# Walk-Through: A Nanobody Against a DUF4760 Domain-Containing Protein

The target is a DUF4760 domain-containing protein from Bacillota; the sequence shown may be one domain of it.

Target sequence: MSLKEKIEIGTSVISMLSIFFGMWFGFYQIKSTLLEQRFSNRLELADDLMSKYISLSEYASKAAFYLVADANDQAKNFKEYSGCVKKHMEELEKIKSKIAAYGSAELVSLFFDSYNDIQLKIQTRRIDFASCRNYFHSMPLIASCIKYDLTGEEVNPSIFYNSFMKELKKLEEAKGMEKFHETMIITNNKLVKKYNLSNKFIWKEVKE

Starting nanobody, numbered sequentially along the chain: EVQLVESGGGLVQAGGSLRLSCVASGITLSGYGVAWYRQPPGNERDWVATIVFDTTFYADSVKGRFTVSRDNAKNTLYLQMNSLEPEDTATYYCWDVLSDIWGQGTLVTVSS

In silico complex, binder last:
């Protein structure tokens, strides 16, 4: 093999390696860009969905508070109660389609089983306090499921309850509501089992 | 399909009593709250009384004279009005918090 032939083979190999490296680097840049866009889109969806669900949960907590609040100003309490119920229903309608479209099977089942139970009882005139209590008790767990579905982070439902539903702690001061918190924990843990959710969503009792 | 129908209004003398009824169809009155409002002639609607589950609320002007109650079996809301005064003259409406639906109203006239 002549020196000229060895040089021609060497330059051809270098040229082929340069083309391959350029193609590999271009592919890597496209893949990296697509992953960043997917992550950004999921963060925007998670922020929007979580913000709406937190708002919906806060309105529910305030509605319950004004229902059992001191009777100093019953006109104010009823006005605030009715406003919170309306806002809750408005946010619920906004989030419903997003959960159906983007929620895991577990989140969809948990959310729509609770939603449909309330709707059926309204339609059949069988709405009662127990039905509302169960709906209410599922809300911190649904928030944890939304967070997990959209971010992968497993946050215990107690954090959402304590952060965004603080008004409900005062419900235990109301007559007939003394075990509200204990009942919420029991209901949460029953639902975790029922829907085969993460064991990190088990709500442990507060230490005495 | 959802409908609230008030009845029981009429003419009554001051110091008299009336009982208003509101019958619901397509919704349950045991839900998130049903209220009585009244609209005096030439004035805005004023809140009168509300029942949410077992909790009752009253405007200061009617406390001790009016009683709101319900019959879940009949899906009916009641307003018992005692010691009526001429200023209680109004069209009385029932309103559902959940559906935001009003009835057609029933006229109460209290004469001197």
């Amino acid at each position: 093999m002549s020196l000229k032939e060895k040089i021609e083979i060497g330059t051809s190999v270098i040229s082929m390696l340069s083309i391959f490296f350029g193609m590999w680097f271009g592919f890597y840049q496209i893949k990296s860009t697509l992953l960043e866009q997917r992550f950004s889109n999921r963060l925007e969806l998670a922020d929007d969905l979580m913000s709406k669900y937190i708002s919906l949960s806060e309105y529910a907590s305030k509605a319950a508070f004004y229902l059992v609040a001191d009777a100093n100003d019953q006109a104010k309490n009823f006005k605030e109660y009715s406003g919170c119920v309306k806002k809750h229903m408005e946010e619920l309608e906004k989030i419903k389609s997003k959960i159906a479209a983007y929620g895991s099977a577990e989140l969809v089942s948990l959310f729509f089983d609770s939603y449909n139970d309330i709707q059926l009882k309204i339609q059949t005139r069988r709405i009662d306090f127990a039905s509302c209590r169960n709906y209410f008790h599922s809300m911190p767990l649904i928030a944890s499921c939304i967070k997990y579905d959209l971010t992968g982070e497993e946050v215990n439902p107690s954090i959402f309850y304590n952060s965004f539903m603080k008004e409900l702690k005062k419900l235990e001061e109301a007559k007939g509501m003394e075990k509200f918190h204990e009942t919420m924990i029991i209901t949460n843990n029953k639902l975790v089992k029922k829907y085969n959710l993460s064991n990190k969503f088990i709500w442990k009792e507060v230490k005495e | 399909e959802v409908q609230l129908v008030e009845s029981g209004g009429g003419l009554v003398q001051a110091g008299g009593s009336l009982r208003l009824s509101c019958v619901a169809s397509g919704i349950t009155l045991s839900g998130y709250g049903v209220a009585w409002y009244r609209q005096p002639p030439g004035n805005e609607r004023d809140w009168v009384a509300t029942i949410v589950f077992d909790t009752t609320f009253y405007a200061d002007s009617v406390k001790g004279r009016f009683t709101v109650s319900r019959d879940n079996a009949k899906n009916t809301l009641y307003l018992q009005m005692n010691s009526l005064e001429p200023e209680d003259t109004a069209t009385y409406y029932c309103w559902d918090v959940l559906s935001d639906i009003w009835g057609q109203g029933t006229l109460v006239t209290v004469s001197s």

Every structure and every binding result described here was computed by a model; none was measured in a laboratory.

## 1. T55D/T56V

The first round changes two neighbouring threonines in the binder's CDR2: T55 becomes an aspartate and T56 a valine. Computed binding goes down sharply.

In the parent, these threonines are marginal. T55 only grazes the target's L67, and T56 only grazes the target's Q74. With both mutations in place, the model no longer settles on a reliable placement of the binder, so there are no new contacts to read. One plausible reason is that D55 brings a negative charge close to the greasy L67, which offers it nothing in return. The two mutations arrive together, so the drop cannot be pinned on either one. The parent is still the starting nanobody.

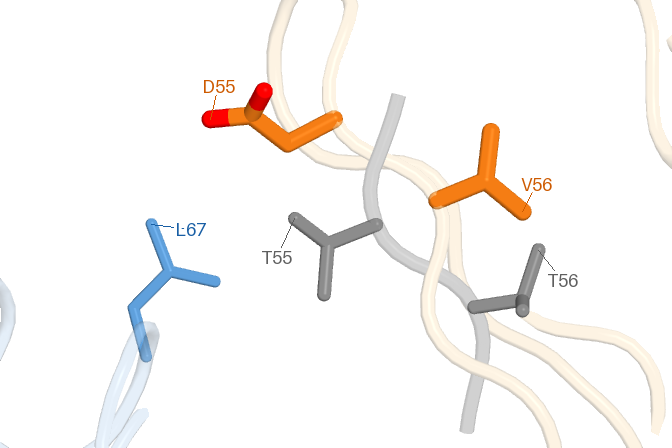
The T55D/T56V mutations, with the old side chains in gray, the new ones in orange and the target's L67 in blue. Each close-up shows one of several predicted models, with close polar atoms joined by dashes; the description keeps to bonds found in a majority of the models.

## 2. Y32L

Here a single CDR1 residue changes: the binder's Y32, a large aromatic with a polar hydroxyl, becomes leucine. Computed binding goes up, and L32 is carried forward into a new parent.

Y32 holds the target's Y81 through a hydrogen bond from its own backbone. Because the side chain is not involved, the bond can survive the mutation, and it does. What L32 adds is side-chain contact with the target's I127. Elsewhere, the binder's N75 gains a hydrogen bond to the target's R125, while W95 loses its contact with the target's K86. The gain probably reflects a purely greasy side chain meeting a greasy isoleucine.

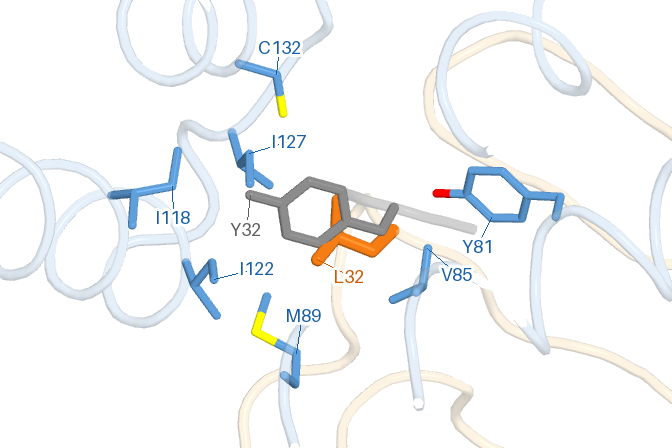
The Y32L mutation, shown with the target's Y81, I122, I127 and C132 among the surrounding residues.

## 3. F53W/L98F

This round enlarges two hydrophobic residues, F53 in CDR2 to tryptophan and L98 in CDR3 to phenylalanine. Computed binding goes down, and the parent stays as it was.

F53 sits in a rich pocket of contacts, touching the target's L67, I127, D128, F129 and C132. W53 keeps all of these except F129. At the other site, F98 touches the same two target residues as L98 did, M89 and I122. Tryptophan's extra bulk may fit less comfortably among the residues around position 53, but F98 could also contribute, and this round does not separate them.

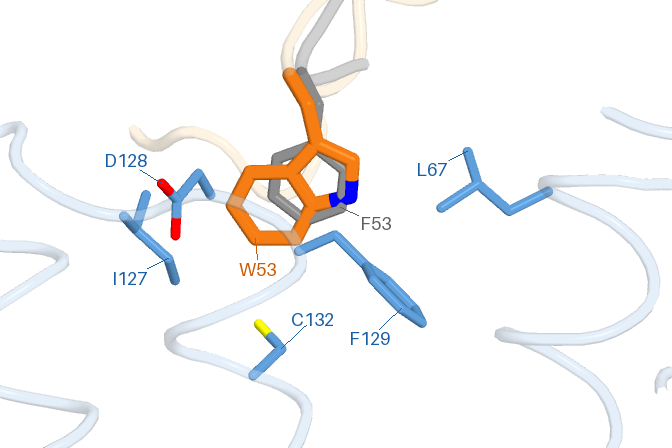
The F53W mutation, shown with the target's L67, I127, D128, F129 and C132.

## 4. T50L

T50, in CDR2, is a small, partly polar residue, and this round replaces it with the larger, fully hydrophobic leucine. The result is a sharp fall in computed binding, so T50 stays.

The direct contact does not disappear: both T50 and L50 touch the target's F78. The changes are in the neighbourhood. The binder's W47 lets go of F78, Y58 loses its backbone hydrogen bond to the target's Q74, and N75 loses touch with the target's R125. In partial exchange, V52 reaches F78 and D100 gains side-chain contact with K86. A likely reading is that the bulkier leucine disturbs its neighbours, costing more than its own greasy surface returns.

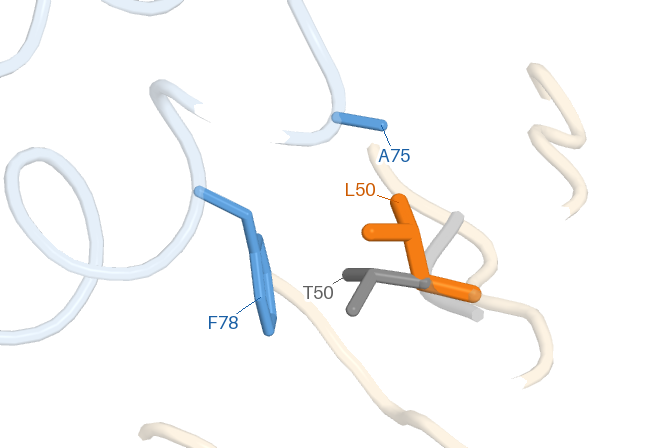
The T50L mutation, shown with the target's A75 and F78.

## 5. T50L/D100E

T50L appears again, now paired with D100E in CDR3, which lengthens an acidic side chain while keeping its negative charge. Computed binding again drops a long way, and neither mutation is kept.

D100 forms a salt bridge with the target's K86. E100 preserves it and adds further side-chain contact with the same lysine. Around L50, the pattern is familiar: the contact with F78 remains and V52 gains one there too, but W47 loses F78 and Y58 loses its backbone hydrogen bond to Q74. The size of L50 is again the likelier problem, since the charge pairing at K86 is intact. Whatever E100 contributes, it does not rescue the design.

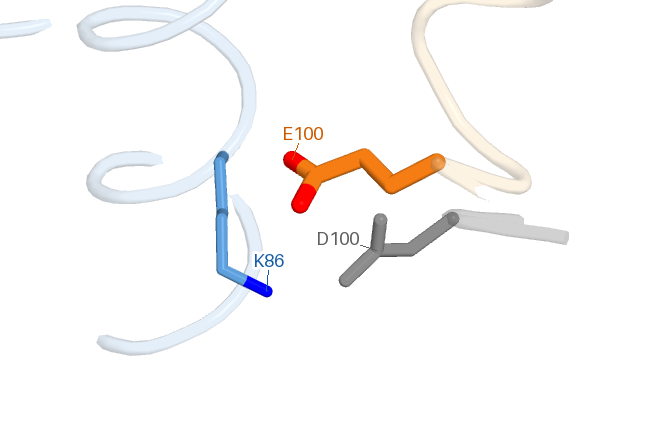
The D100E mutation, shown with the target's K86.

## 6. T55F/V97I

Two residues grow here: T55 in CDR2 becomes phenylalanine, and V97 in CDR3 becomes isoleucine. Computed binding goes up, and both mutations join L32 in the new parent.

T55 has no steady contact with the target, whereas F55 reaches L67, V68 and F129. I97 keeps the contacts V97 had with the target's S82 and V85 but loses the one with F78, and the binder's W95 loses S82. The new contacts at position 55 suggest that a large aromatic side chain suits this greasy patch. Still, the mutations were made together, so the credit cannot be assigned to F55 alone.

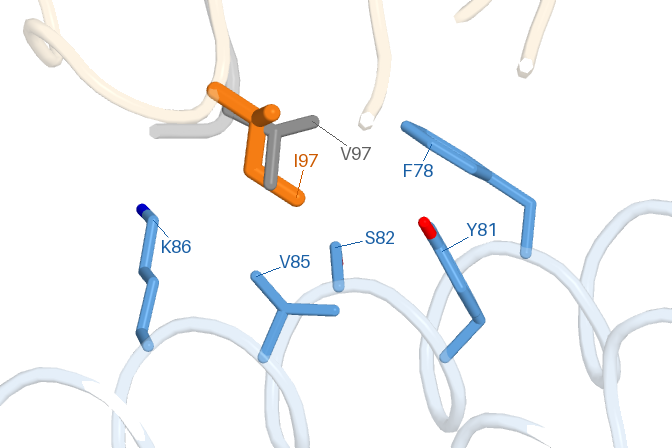
The V97I mutation, shown with the target's F78, Y81, S82, V85 and K86.

## 7. G31L/F55L

In this round G31, a CDR1 residue with no side chain, becomes leucine, and F55 in CDR2 also becomes leucine. Computed binding falls steeply, leaving the parent unchanged.

L31 does gain something: it settles against the target's I127, which G31 only brushed. L55, however, keeps just L67 of the three target residues F55 touched, giving up V68 and F129. The disturbance spreads, as the binder's F53 loses I127 and D128, and L98 loses I122. Leucine is smaller than phenylalanine and lacks its flat ring, which may be why it covers less of the patch. How much of the fall belongs to L31 remains open.

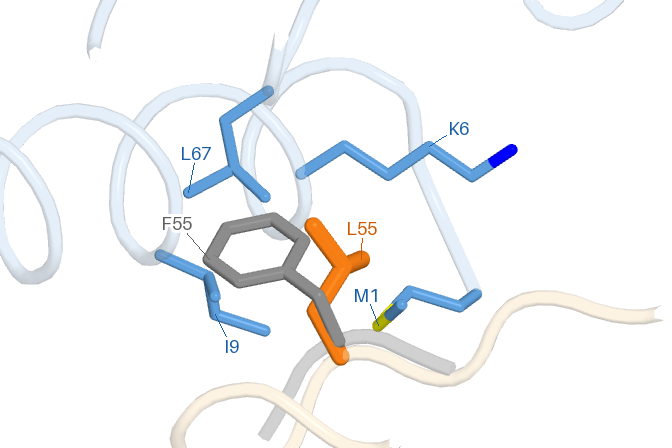
The F55L mutation, with the old binder laid onto the new pose and the target's M1, K6, I9 and L67 drawn.

## 8. L32Q/F55Y

Both mutations in this round add polarity: L32 in CDR1 becomes glutamine, and F55 in CDR2 becomes tyrosine. Once more computed binding goes down sharply, and the parent keeps L32 and F55.

Q32 loses the backbone hydrogen bond to the target's Y81 and is left with only slight contact with Y81 and I127. Y55 stays against L67 and V68 but loses F129. One small gain appears elsewhere, where the binder's I97 touches F78. Polar groups placed against mostly greasy target surface are a reasonable suspect at both positions, though the round cannot say which mutation costs more.

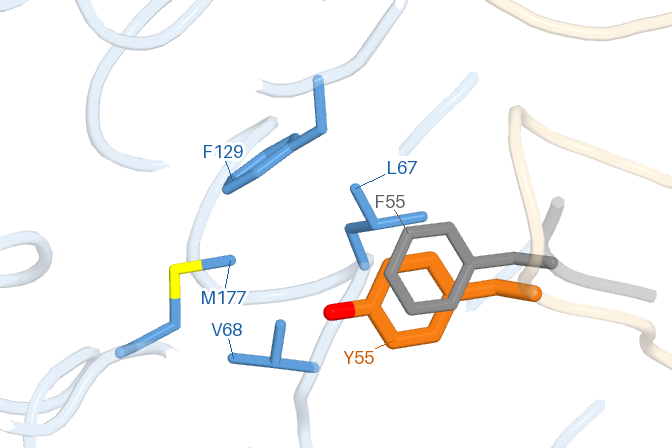
The F55Y mutation, shown with the target's L67, V68, F129 and M177.

## 9. T50S/Y58L

Two CDR2 residues change: T50 becomes serine, slightly smaller but still polar, and Y58 becomes leucine. Computed binding goes up. S50 and L58 are carried forward, joining L32, F55 and I97 in the new parent.

S50 retains the contact with the target's F78. L58 retains the backbone hydrogen bond to Q74, which does not depend on the side chain. Around them, the binder's A35 and V52 both gain contact with F78, and W95 regains S82. The smaller S50 may let its neighbours sit closer to F78, but Y58L could share in the improvement.

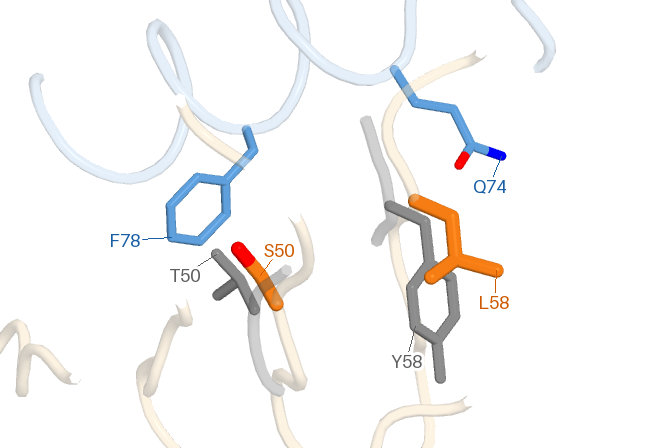
The T50S/Y58L mutations, shown with the target's Q74 and F78.

## 10. L32Y

This round puts tyrosine back at position 32 in CDR1, now in a different parent from the one where it began. Computed binding goes down, and L32 stays.

The backbone hydrogen bond to the target's Y81 holds either way. The side chain's company changes: L32 touches I127, while Y32 touches M89, I122 and C132 instead. The binder's L98 meanwhile loses its contact with I122. The larger ring may crowd L98 out of that space. More contacts at one position do not guarantee stronger predicted binding.

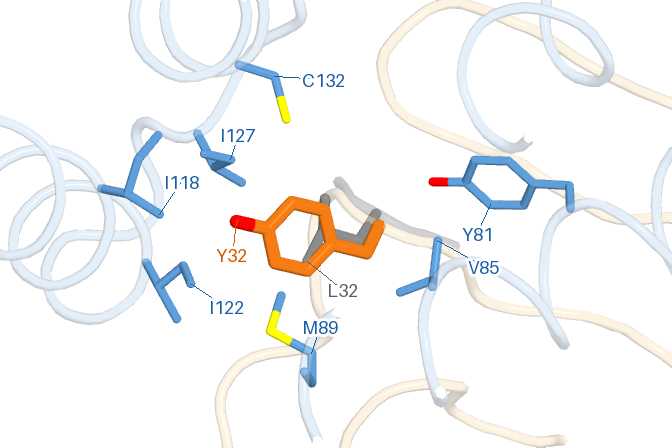
The L32Y mutation, shown with the target's Y81, M89, I122, I127 and C132 among the surrounding residues.

## 11. A35W/F57L

A35, a very small CDR1 residue, becomes the very large tryptophan, and F57 in CDR2 becomes leucine. Computed binding collapses, and the parent keeps both original residues.

In the parent, A35 rests against the target's F78, while F57 touches L67, Q74 and F78. The mutated complex has no placement the model can commit to, so the fate of these contacts is unknown. The great increase in size at position 35 is a natural suspect, because A35 already lies close to F78. F57L may also contribute.

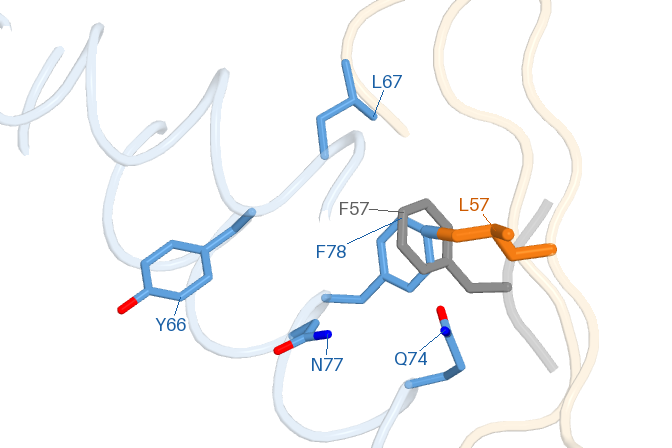
The F57L mutation, shown with the target's Y66, L67, Q74, N77 and F78.

## 12. V52I

V52, in the middle of CDR2, becomes isoleucine, a slightly larger residue of the same greasy kind. Computed binding goes down, so V52 remains.

I52 touches exactly the target residues V52 did: L67, F78 and Y81. The only listed change is nearby, where the binder's F57 loses its contact with F78. The added bulk may nudge F57 aside, but the contacts explain this result only in part.

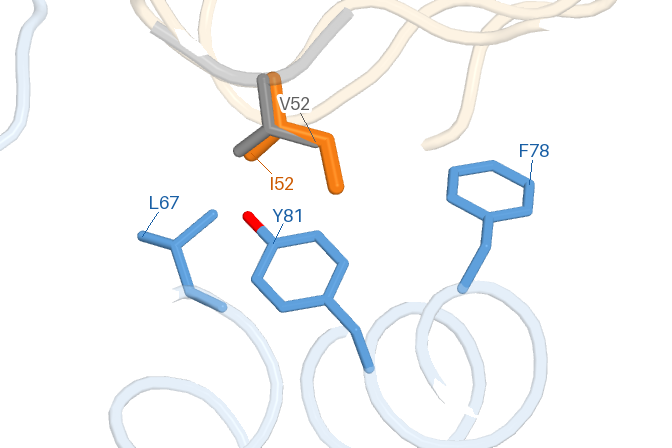
The V52I mutation, shown with the target's L67, F78 and Y81.

## 13. V52A

The same position now shrinks instead, from valine to alanine. Computed binding stays about level, and with no clear gain the parent keeps V52.

A52 loses L67 and F78 and retains only Y81, as expected for a shorter side chain. The binder's I97 picks up contact with K86, which might offset part of the loss. Otherwise the contacts do not explain why the prediction holds steady.

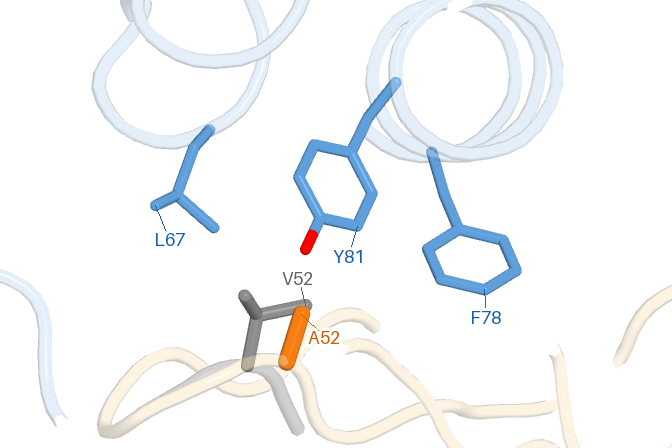
The V52A mutation, shown with the target's L67, F78 and Y81.

## 14. G31E/D100E

Here G31 in CDR1 gains an acidic side chain, and D100 in CDR3 is lengthened to glutamate. Computed binding hardly moves, and neither mutation is carried forward.

E31 touches the target's R125 and I127, where G31 only brushed I127. E100 keeps the salt bridge with K86 and adds side-chain contact. The binder's L32 also gains I122, and F57 gains N77. Against this, F55 loses F129, N75 loses R125, W95 loses S82, and the binder's R70 ends up near R125, which carries the same positive charge. E31's opposite charge should suit R125, but these losses may cancel the benefit.

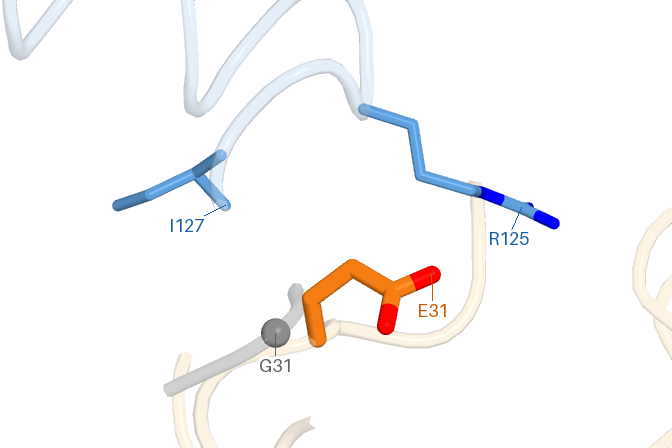
The G31E mutation, shown with the target's R125 and I127.

## 15. S50P/F57L

Two CDR2 mutations come together: S50 becomes proline, and F57 becomes leucine. Computed binding goes down sharply, and the parent is unchanged.

P50 still touches the target's F78. L57 also keeps F78 but gives up L67 and Q74. Nearby, F55 loses V68 and F129, and L58 loses its backbone hydrogen bond to Q74. The binder's Y37 gains F78, and N75 gains a hydrogen bond to R125, yet the prediction still falls. The smaller, non-aromatic L57 probably covers less of the target, although P50 may be just as responsible.

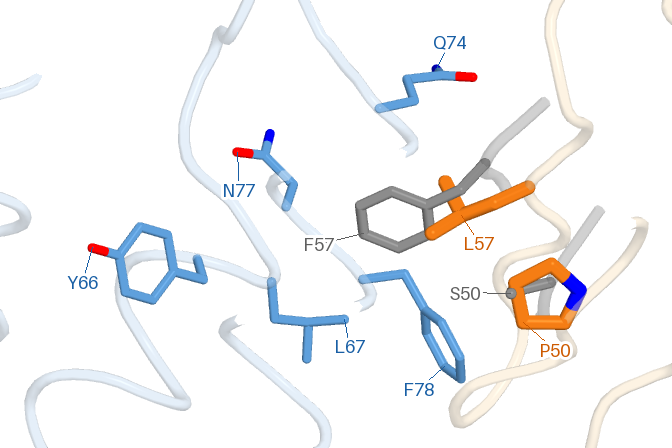
The S50P/F57L mutations, shown with the target's Y66, L67, Q74, N77 and F78.

## 16. S50I/F57T

The same two CDR2 positions change again, S50 to the bulky, greasy isoleucine and F57 to the small, partly polar threonine. Another steep drop in computed binding follows, and both mutations are set aside.

I50 keeps F78, but T57 retains only Q74, losing L67 and F78. The binder's W47 loses F78, F55 loses V68, and L58 loses its backbone hydrogen bond to Q74. There are gains: the side chain of N72 hydrogen-bonds to the backbone of R125, N75 hydrogen-bonds to R125, and I97 touches Y81. T57 is probably too small and polar to replace the phenylalanine, but I50 adds bulk at the same time, so the cause stays shared.

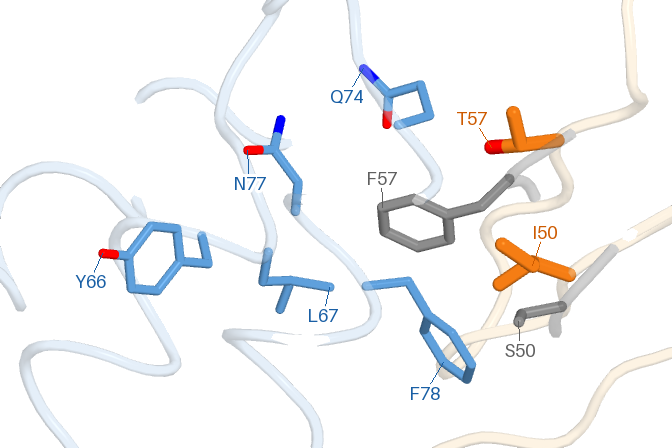
The S50I/F57T mutations, shown with the target's Y66, L67, Q74, N77 and F78.

## The final design

The best design overall is the parent formed in round 9. It differs from the starting nanobody by Y32L, T50S, T55F, Y58L and V97I, and its computed binding is far higher than the start's.

Final nanobody sequence: EVQLVESGGGLVQAGGSLRLSCVASGITLSGLGVAWYRQPPGNERDWVASIVFDFTFLADSVKGRFTVSRDNAKNTLYLQMNSLEPEDTATYYCWDILSDIWGQGTLVTVSS

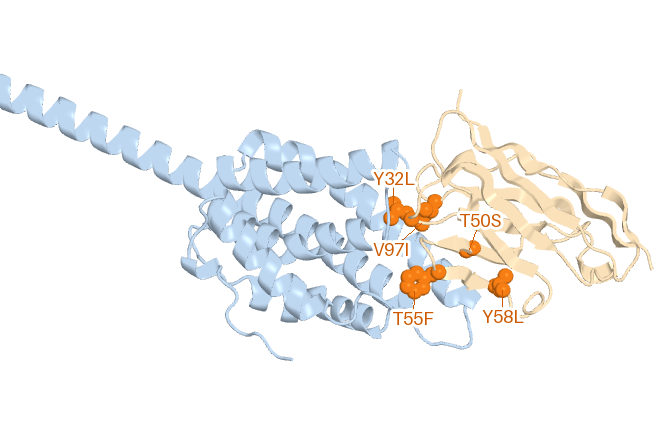
The whole final complex, with the target in pale blue, the binder in pale orange and the side chains that differ from the start as orange spheres.

## What this target wants from a binder

The predictions favor a greasy, well-fitted CDR2 against the target's L67, V68, F78 and F129. Phenylalanine looks best at binder positions 53, 55 and 57. Every replacement tried for these phenylalanines lowers computed binding, but each came with a second mutation, so the preference is likely rather than proven.

Position 50 wants a small side chain beside F78. T50L alone is enough for a sharp fall, and the proline and isoleucine variants, each paired with a change at F57, fall too. All four rounds with a larger residue there also lose the backbone hydrogen bond from position 58 to Q74, a bond worth protecting. Position 52 tolerates alanine but not the extra bulk of isoleucine, and A35 probably needs to stay small.

In CDR1, leucine at position 32 has the clearest support: it beats tyrosine in both directions, in two different parents. Glutamine there looks poor, though it was tried only alongside F55Y. In CDR3, an acid at position 100 suits K86, and aspartate and glutamate both keep the salt bridge, though glutamate was never tested alone.

What to avoid, then, is bulk beside F78, and charge or added polarity against the greasy patch. It also pays to look beyond the mutated residue: several of the sharpest predicted losses come with contacts lost by its neighbours.